Researcher: The target is a putative DNA-binding protein from Desulfurococcus amylolyticus.

Target sequence: MNGFKGHGCRKGWRGGRPPVPRRVEFFYGNIVFIPSTLYFQHSVFNGIVLFHDELEAFRLAYLEGLNVREASARMNVSEATYWRILDSARRKIAEALAYTKPIIILPREPPRETPPDIEGDEKKS

Starting minibinder: GFFVYVSMNPRGRDENGNPRYELTMPVIGAEEELSERDRRILREMRRVFEEYRRRLEELQANPDVTQAEIDRLFMEMAQAMIEVVRRN

The two are predicted to dock like this:
């Protein structure tokens, strides 16, 4: 019964019943920034992965200046979910800049195929 | 010091309608002022870049390629480049 709602990325979803992931209006790509010097704060990890949805939340808050209600609506997520995405983005960006870590920008992969249902929360990841 | 910025840029579609991508790696910094360590790192990064550019072309030649496979190749390249910096 439920059709599709919201769409990410500047296009609608069609057919079937896709999960409606967080909507990301900007067209981001796969990007990595690598400084020639790295700090050794972590034993093995290589860089900070900033997902497209995290970058979108950050852009909406700080470049468009939207409040939580406006930004969460634009991303088709709850306000609580938006706060968590933004908090993650802020921490990752602060870490990368303060500690001179590489930043890798990629789309978030969907959860491993689970066609579950709906209504629940979206706290799974 | 310097930075590299590697991006996977869309460049049209193949004959099956799949997006086709191209890798680019501009270097941010004055190359003529790099230390010997930094020159070695940049040279190694360029070698990794060329290897992954070739692998991307091979991967995209397969009409059944998926976006997940392309994203995974990019993550592998990013990790390899970060390792170049880490071990030098």
């Amino acid at each position: 019964m439920n059709g599709f709602k919201g769409h990410g990325c500047r296009k609608g979803w069609r057919g079937g019943r896709p999960p409606v992931p967080r909507r990301v209006e900007f067209f981001y790509g796969n990007i990595v920034f690598i400084p020639s010097t790295l700090y050794f704060q972590h034993s093995v990890f290589n860089g900070i992965v900033l997902f497209h949805d995290e970058l979108e939340a950050f852009r909406l808050a700080y470049l468009e200046g939207l409040n939580v209600r406006e930004a969460s609506a634009r991303m088709n997520v709850s306000e609580a979910t938006y706060w968590r995405i933004l908090d993650s983005a802020r921490r990752k960006i602060a870490e990368a800049l303060a500690y001179t870590k590489p930043i890798i920008i990629l789309p978030r992969e969907p959860p491993r195929e689970t066609p579950p249902d709906i209504e629940g929360d979206e706290k799974k990841s | 010091g310097f930075f590299v910025y590697v991006s996977m840029n869309p460049r049209g579609r193949d004959e099956n309608g799949n997006p086709r991508y191209e890798l680019t790696m501009p270097v941010i910094g004055a190359e003529e002022e790099l230390s010997e360590r930094d020159r070695r790192i940049l040279r190694e990064m360029r070698r990794v870049f060329e290897e992954y550019r070739r692998r991307l072309e091979e991967l995209q030649a397969n009409p059944d390629v998926t976006q997940a496979e392309i994203d995974r190749l990019f993550m592998e390249m990013a990790q390899a480049m970060i390792e170049v910096v880490r071990r030098n």

All structures and binding outcomes here are predicted from modelled complexes, not measured.

Binder I82, in the second helix, rests against the target's P102 and I104. Might the I82N variant be expected to bind more poorly?

Modeller: Yes, much poorer binding is expected, and no reliable binding arrangement emerges. Asparagine probably brings a polar amide where the target offers no good hydrogen-bonding partner.

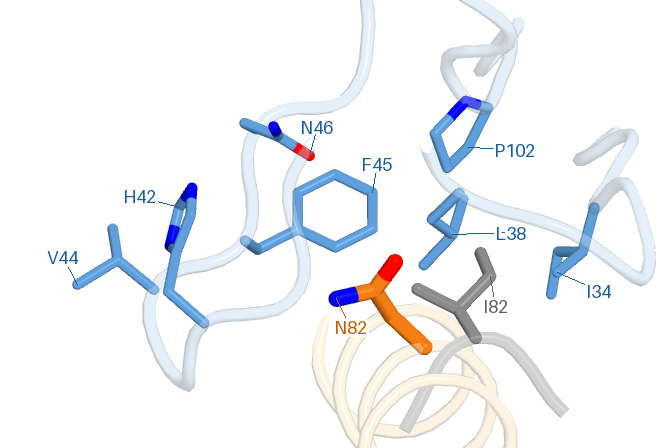
I82N near target I34, F45 and P102, with the old side chain gray, the new one orange and target residues blue. In every panel, a dashed line is a polar contact in that particular model; only those that persist from model to model count as bonds in the text.

Researcher: Binder F74, on the same helix, touches target N30, I31, V32 and L106. Suppose I say F74V would impair recognition. True?

Modeller: True, recognition is predicted to suffer greatly, with no dependable placement on the target. Valine keeps the hydrophobic character but likely cannot reproduce the ring's broad contact.

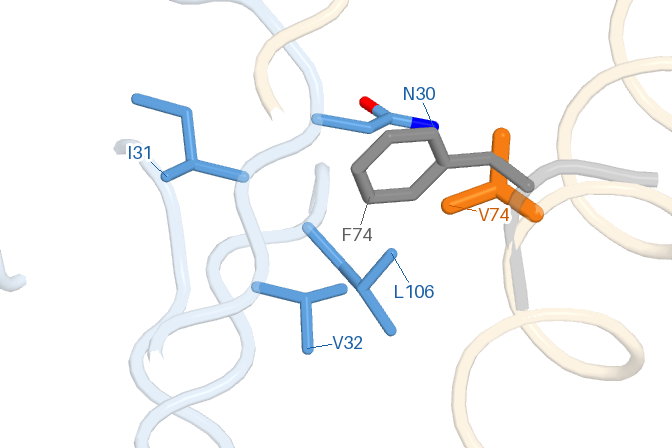
F74V with target N30, I31, V32 and L106.

Researcher: Relative to the working design, still the starting sequence, does F74Y at that same site make a tighter or a looser binder?

Modeller: Far looser, by prediction, and the complex is again uncertain. Tyrosine adds only a hydroxyl, so the site may lack room or a polar partner for it.

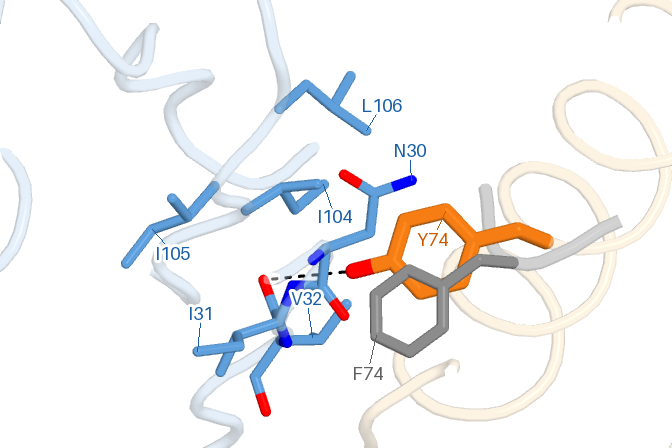
F74Y with target N30, V32, I104 and L106.

Researcher: Now F74Y comes with E83R and V85F. Binder E83 has no lasting target contact, while V85 meets target S36, T37 and L38. Should we expect poorer binding?

Modeller: Yes, much poorer, with no trustworthy modelled arrangement. F74Y alone already does this, so we learn little about the other mutations.

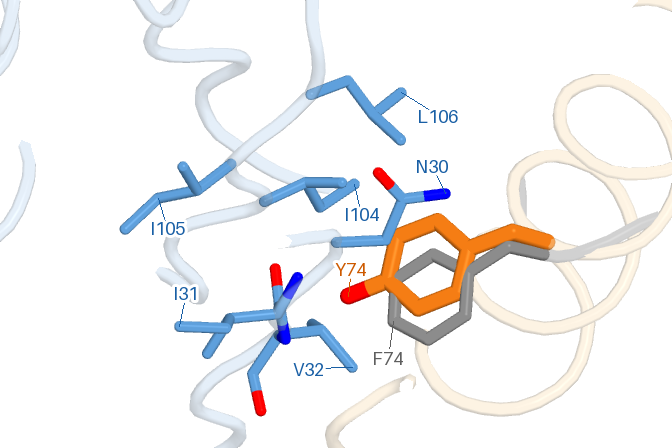
F74Y, overlaid on the earlier design's pose, near target N30, V32 and L106.

Researcher: Take E83Y alone, replacing that non-contacting glutamate. It would impair recognition: true?

Modeller: Not true; predicted recognition stays steady. Tyrosine makes no consistent contact either, which probably explains the indifference. The working design keeps E83.

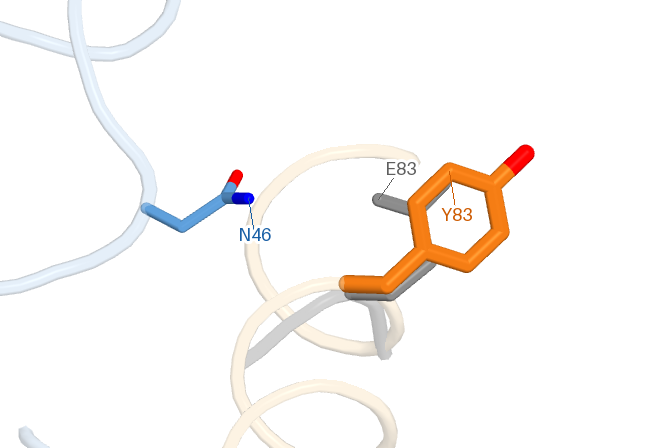
E83Y with target N46.

Researcher: Binder Y5, in the first strand, lies against target I31 and F33. Is Y5K tighter or looser?

Modeller: Tighter, in the prediction, and Y5K enters the working design. Lysine touches the same residues, so the contacts don't explain the gain. Its flexible hydrocarbon stem may suit that surface while its charged tip stays in water.

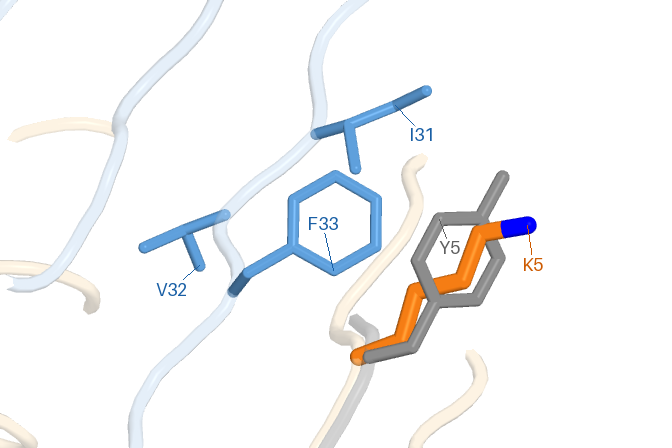
Y5K with target I31, V32 and F33.

Researcher: Next come D71N, M75Y and Q79L in the second helix. Binder D71 hydrogen-bonds to target N30 and touches P107, M75 contacts target I104 and L106, and Q79 grazes target F45. Might this variant bind more poorly?

Modeller: No; it is predicted to bind better, and all three are carried forward. Each new residue keeps its predecessor's contacts. Binder M8 gains packing against target N30, while binder F74 loses target L106. Tyrosine may cover the hydrophobic I104 and L106 more fully, but no single mutation can take the credit.

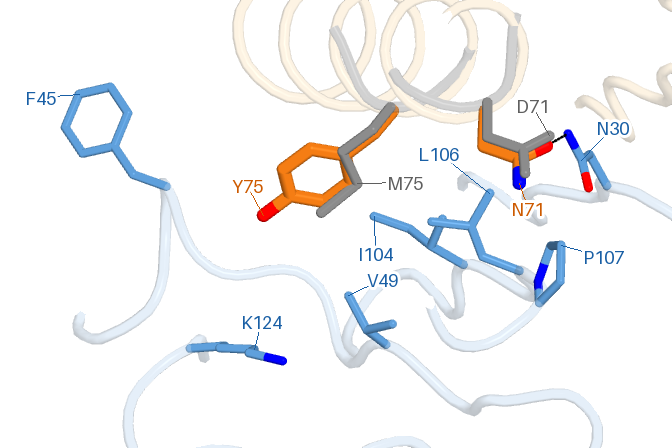
M75Y and D71N with target N30, I104, L106 and P107.

Researcher: Binder V6 pairs its backbone with target V32 and also nestles against it. Is it true that V6R would impair recognition?

Modeller: True, a severe loss is predicted, with no convincing docked position. Arginine could make the same backbone bond, so the likely problem is a long, charged side chain in a close hydrophobic fit.

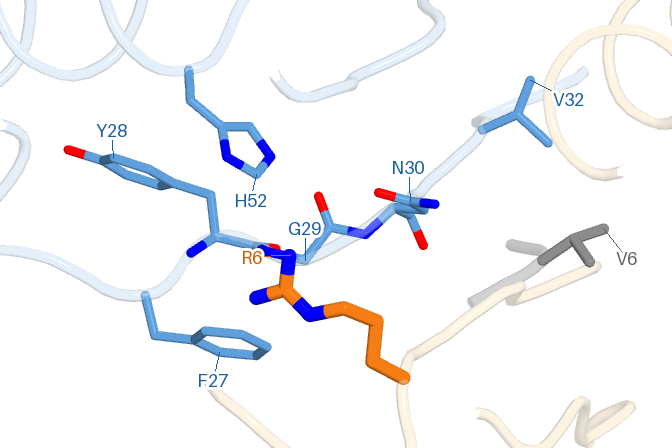
V6R, overlaid on the earlier design's pose, near target F27, N30 and V32.

Researcher: What about V6I with V85Y and R86F? Binder V6 meets target V32, V85 meets target S36 through L38, and R86 touches target V44. Tighter or looser?

Modeller: Predicted to be far looser, without a reliable complex. Both valines grow, so crowding is plausible, but the cause cannot be assigned to one mutation.

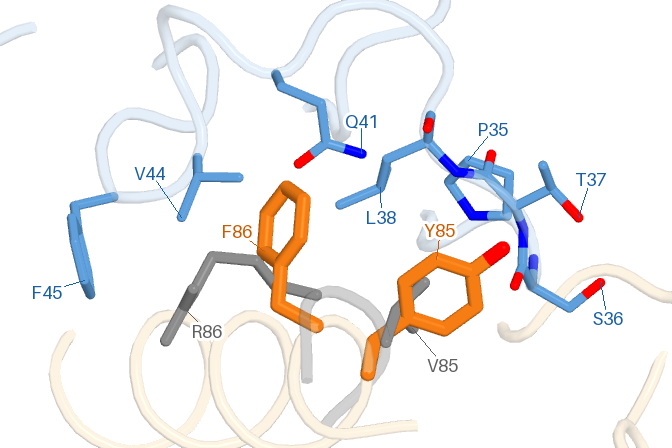
V85Y and R86F, overlaid on the earlier design's pose, near target S36, T37, L38 and V44.

Researcher: Binder F3, in the first strand, touches target P35. Might F3W be expected to weaken binding?

Modeller: No; it should bind better, and the working design takes it. Tryptophan retains target P35 and reaches F33, I34 and T100, while binder I82 picks up target I34. The larger ring probably covers surface that phenylalanine leaves exposed.

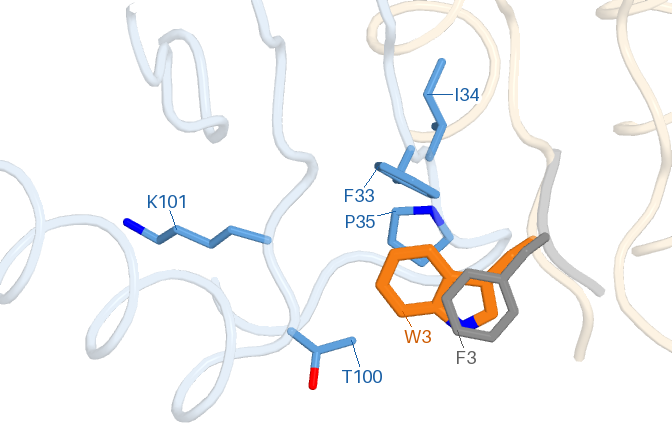
F3W with target F33, I34, P35 and T100.

Researcher: Binder V4 pairs with and leans on target I34, R37 hydrogen-bonds to the backbone of target S36, and I82 now contacts target I34, F45 and P102. Together, V4I, R37E and I82Q would impair recognition. True?

Modeller: True, and the predicted loss is large. Binder I4 preserves valine's contacts, but E37 loses the hydrogen bond, which glutamate cannot donate, and Q82 keeps only target F45. A polar residue at 82 echoes I82N, though the mutations aren't separated here.

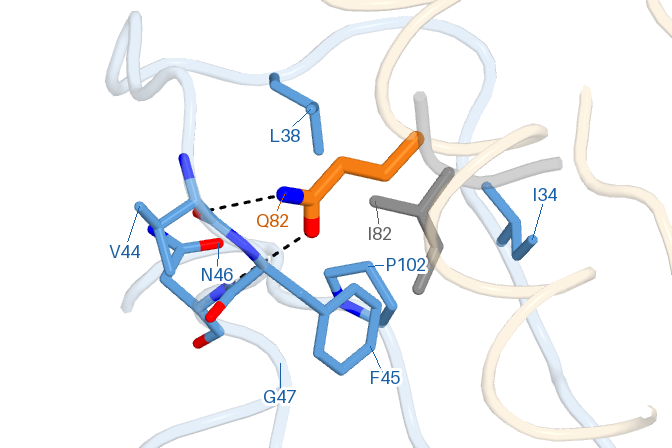
I82Q with target I34, F45 and P102.

Researcher: Binder S7 only brushes target N30 and I31. Does S7M bind more tightly or more loosely?

Modeller: Neither; computed affinity roughly matches the working design, so S7 stays. Methionine does settle against target I31, but that extra contact apparently adds little.

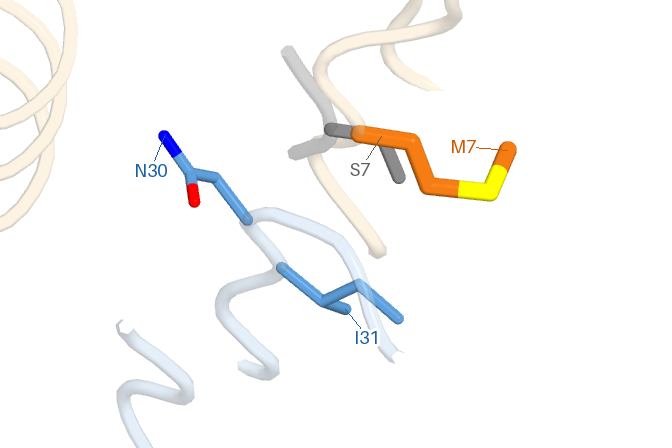
S7M with target N30 and I31.

Researcher: Binder A68, in the second helix, makes glancing contact with target E109. Might A68D bind more poorly?

Modeller: No; binding is expected to be similar, and A68 remains. Aspartate puts a negative charge near the negative target E109, but water probably screens the repulsion at this peripheral site.

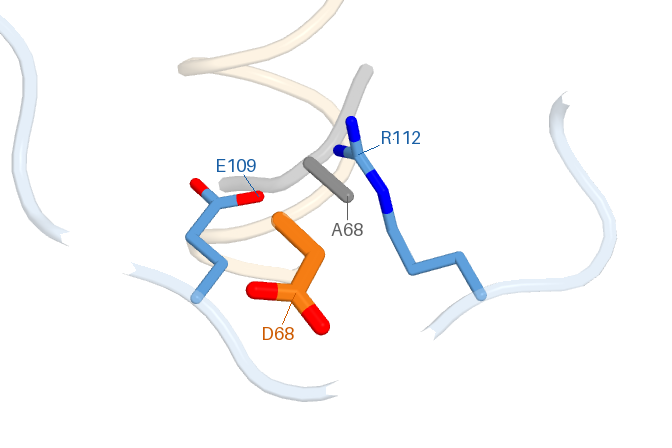
A68D with target E109 and R112.

Researcher: Binder A78 sits against target V32 and I104. I propose that A78Y would impair recognition. True?

Modeller: True, predicted recognition falls sharply. Tyrosine keeps both contacts and hydrogen-bonds to the backbone of target G47. Binder I28 gains target F33, while binder I82 loses target I34. The bulky ring probably disturbs the helix's close fit, outweighing the new contacts.

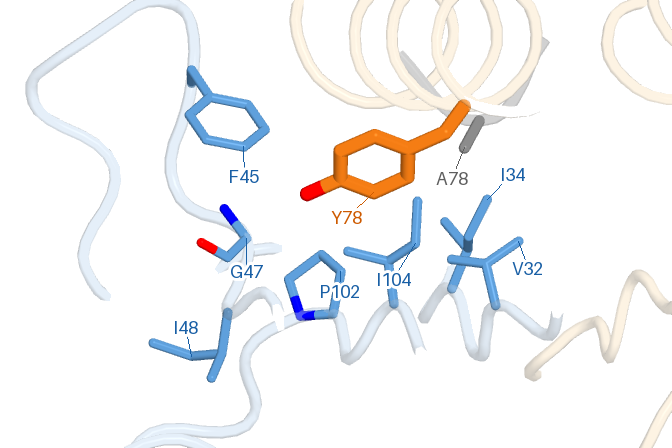
A78Y with target V32, I34, G47 and I104.

Researcher: Binder F74 now touches target N30, I31 and V32. Is F74S tighter or looser than the working design?

Modeller: Looser, according to the prediction. Serine hydrogen-bonds to target N30, but the ring's packing disappears, and binder V6 and I82 lose their packing on target V32 and I34, respectively. The bond seemingly cannot replace hydrophobic contact. The drop is milder than for F74V or F74Y, but those are made in the starting design, so they aren't directly comparable.

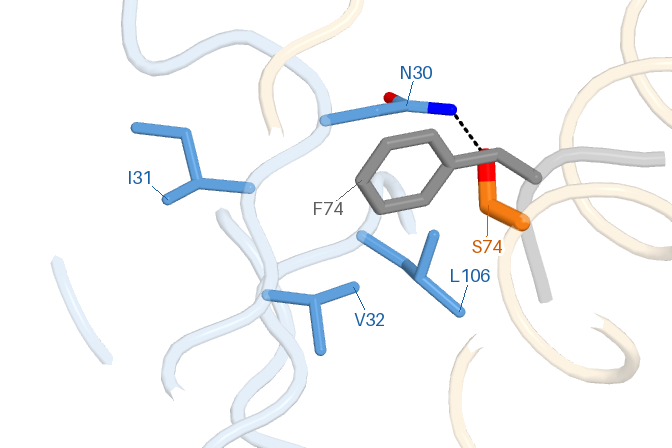
F74S with target N30, I31 and V32.

Researcher: Binder K5 lies across target I31 and F33. Would you expect K5W to bind more poorly?

Modeller: Yes, much poorer binding is expected. Tryptophan touches the same residues, leaving the loss unexplained by contacts. Since lysine also outperforms tyrosine, this site may disfavor bulky, rigid rings.

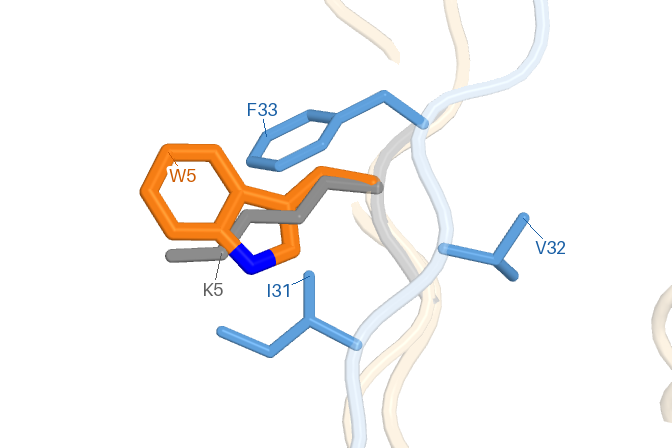
K5W, with the old binder overlaid on the new pose, near target I31, V32 and F33.

Researcher: Binder F2 hydrogen-bonds through its backbone to target S36 and rests on it, P10 touches target F27, and I82 contacts target I34, F45 and P102. Combining F2R, P10A and I82M would impair recognition: true?

Modeller: True, predicted recognition drops greatly, and the binder has no well-defined placement. Losing an aromatic ring, a rigid proline or isoleucine's branched shape could each contribute; this variant cannot tell them apart.

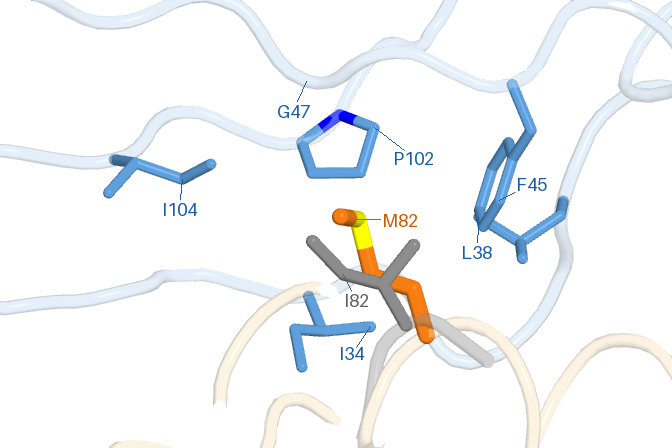
I82M with target I34, F45, P102 and I104.

Researcher: Which design is best overall?

Modeller: The one carrying F3W, Y5K, D71N, M75Y and Q79L. It is predicted to bind far better than the start, with a confidently modelled interface.

Final sequence: GFWVKVSMNPRGRDENGNPRYELTMPVIGAEEELSERDRRILREMRRVFEEYRRRLEELQANPDVTQAEINRLFYEMALAMIEVVRRN

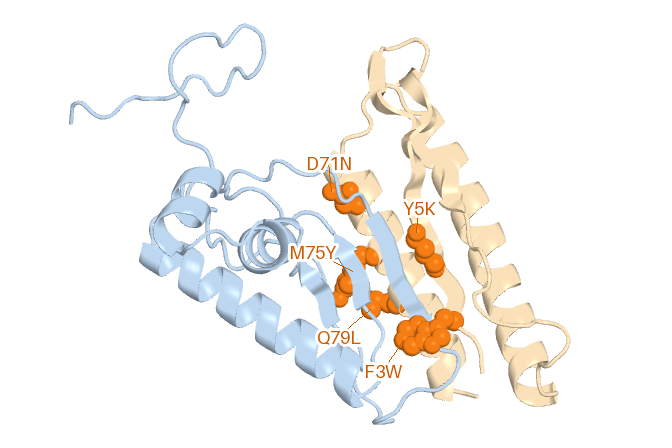
The whole final complex, with the target pale blue, the binder pale orange and side chains that differ from the start as orange spheres.

Researcher: What does this target want from a binder?

Modeller: The predictions favor a strand that pairs with the target's edge from N30 to S36, through the backbones of binder F2, V4, V6 and M8. Along it, they favor a broad tryptophan at 3, flexible lysine over large rings at 5, and compact valine at 6.

Beside the strand, they favor a helix covering the target's hydrophobic V32, I34, F45, P102, I104 and L106. That means phenylalanine at binder position 74, small alanine at 78 and hydrophobic isoleucine at 82. Binder N71, Y75 and L79 are supported as a group, while keeping R37 and V85 is prudent but not tested in isolation. Binder positions 7, 68 and 83 tolerate the changes tried.

The predictions argue against arginine at 6, bulk at 78, polar amides at 82 and every replacement tried at 74. At 74 and 78, a new hydrogen bond does not make up for a poorer modelled fit.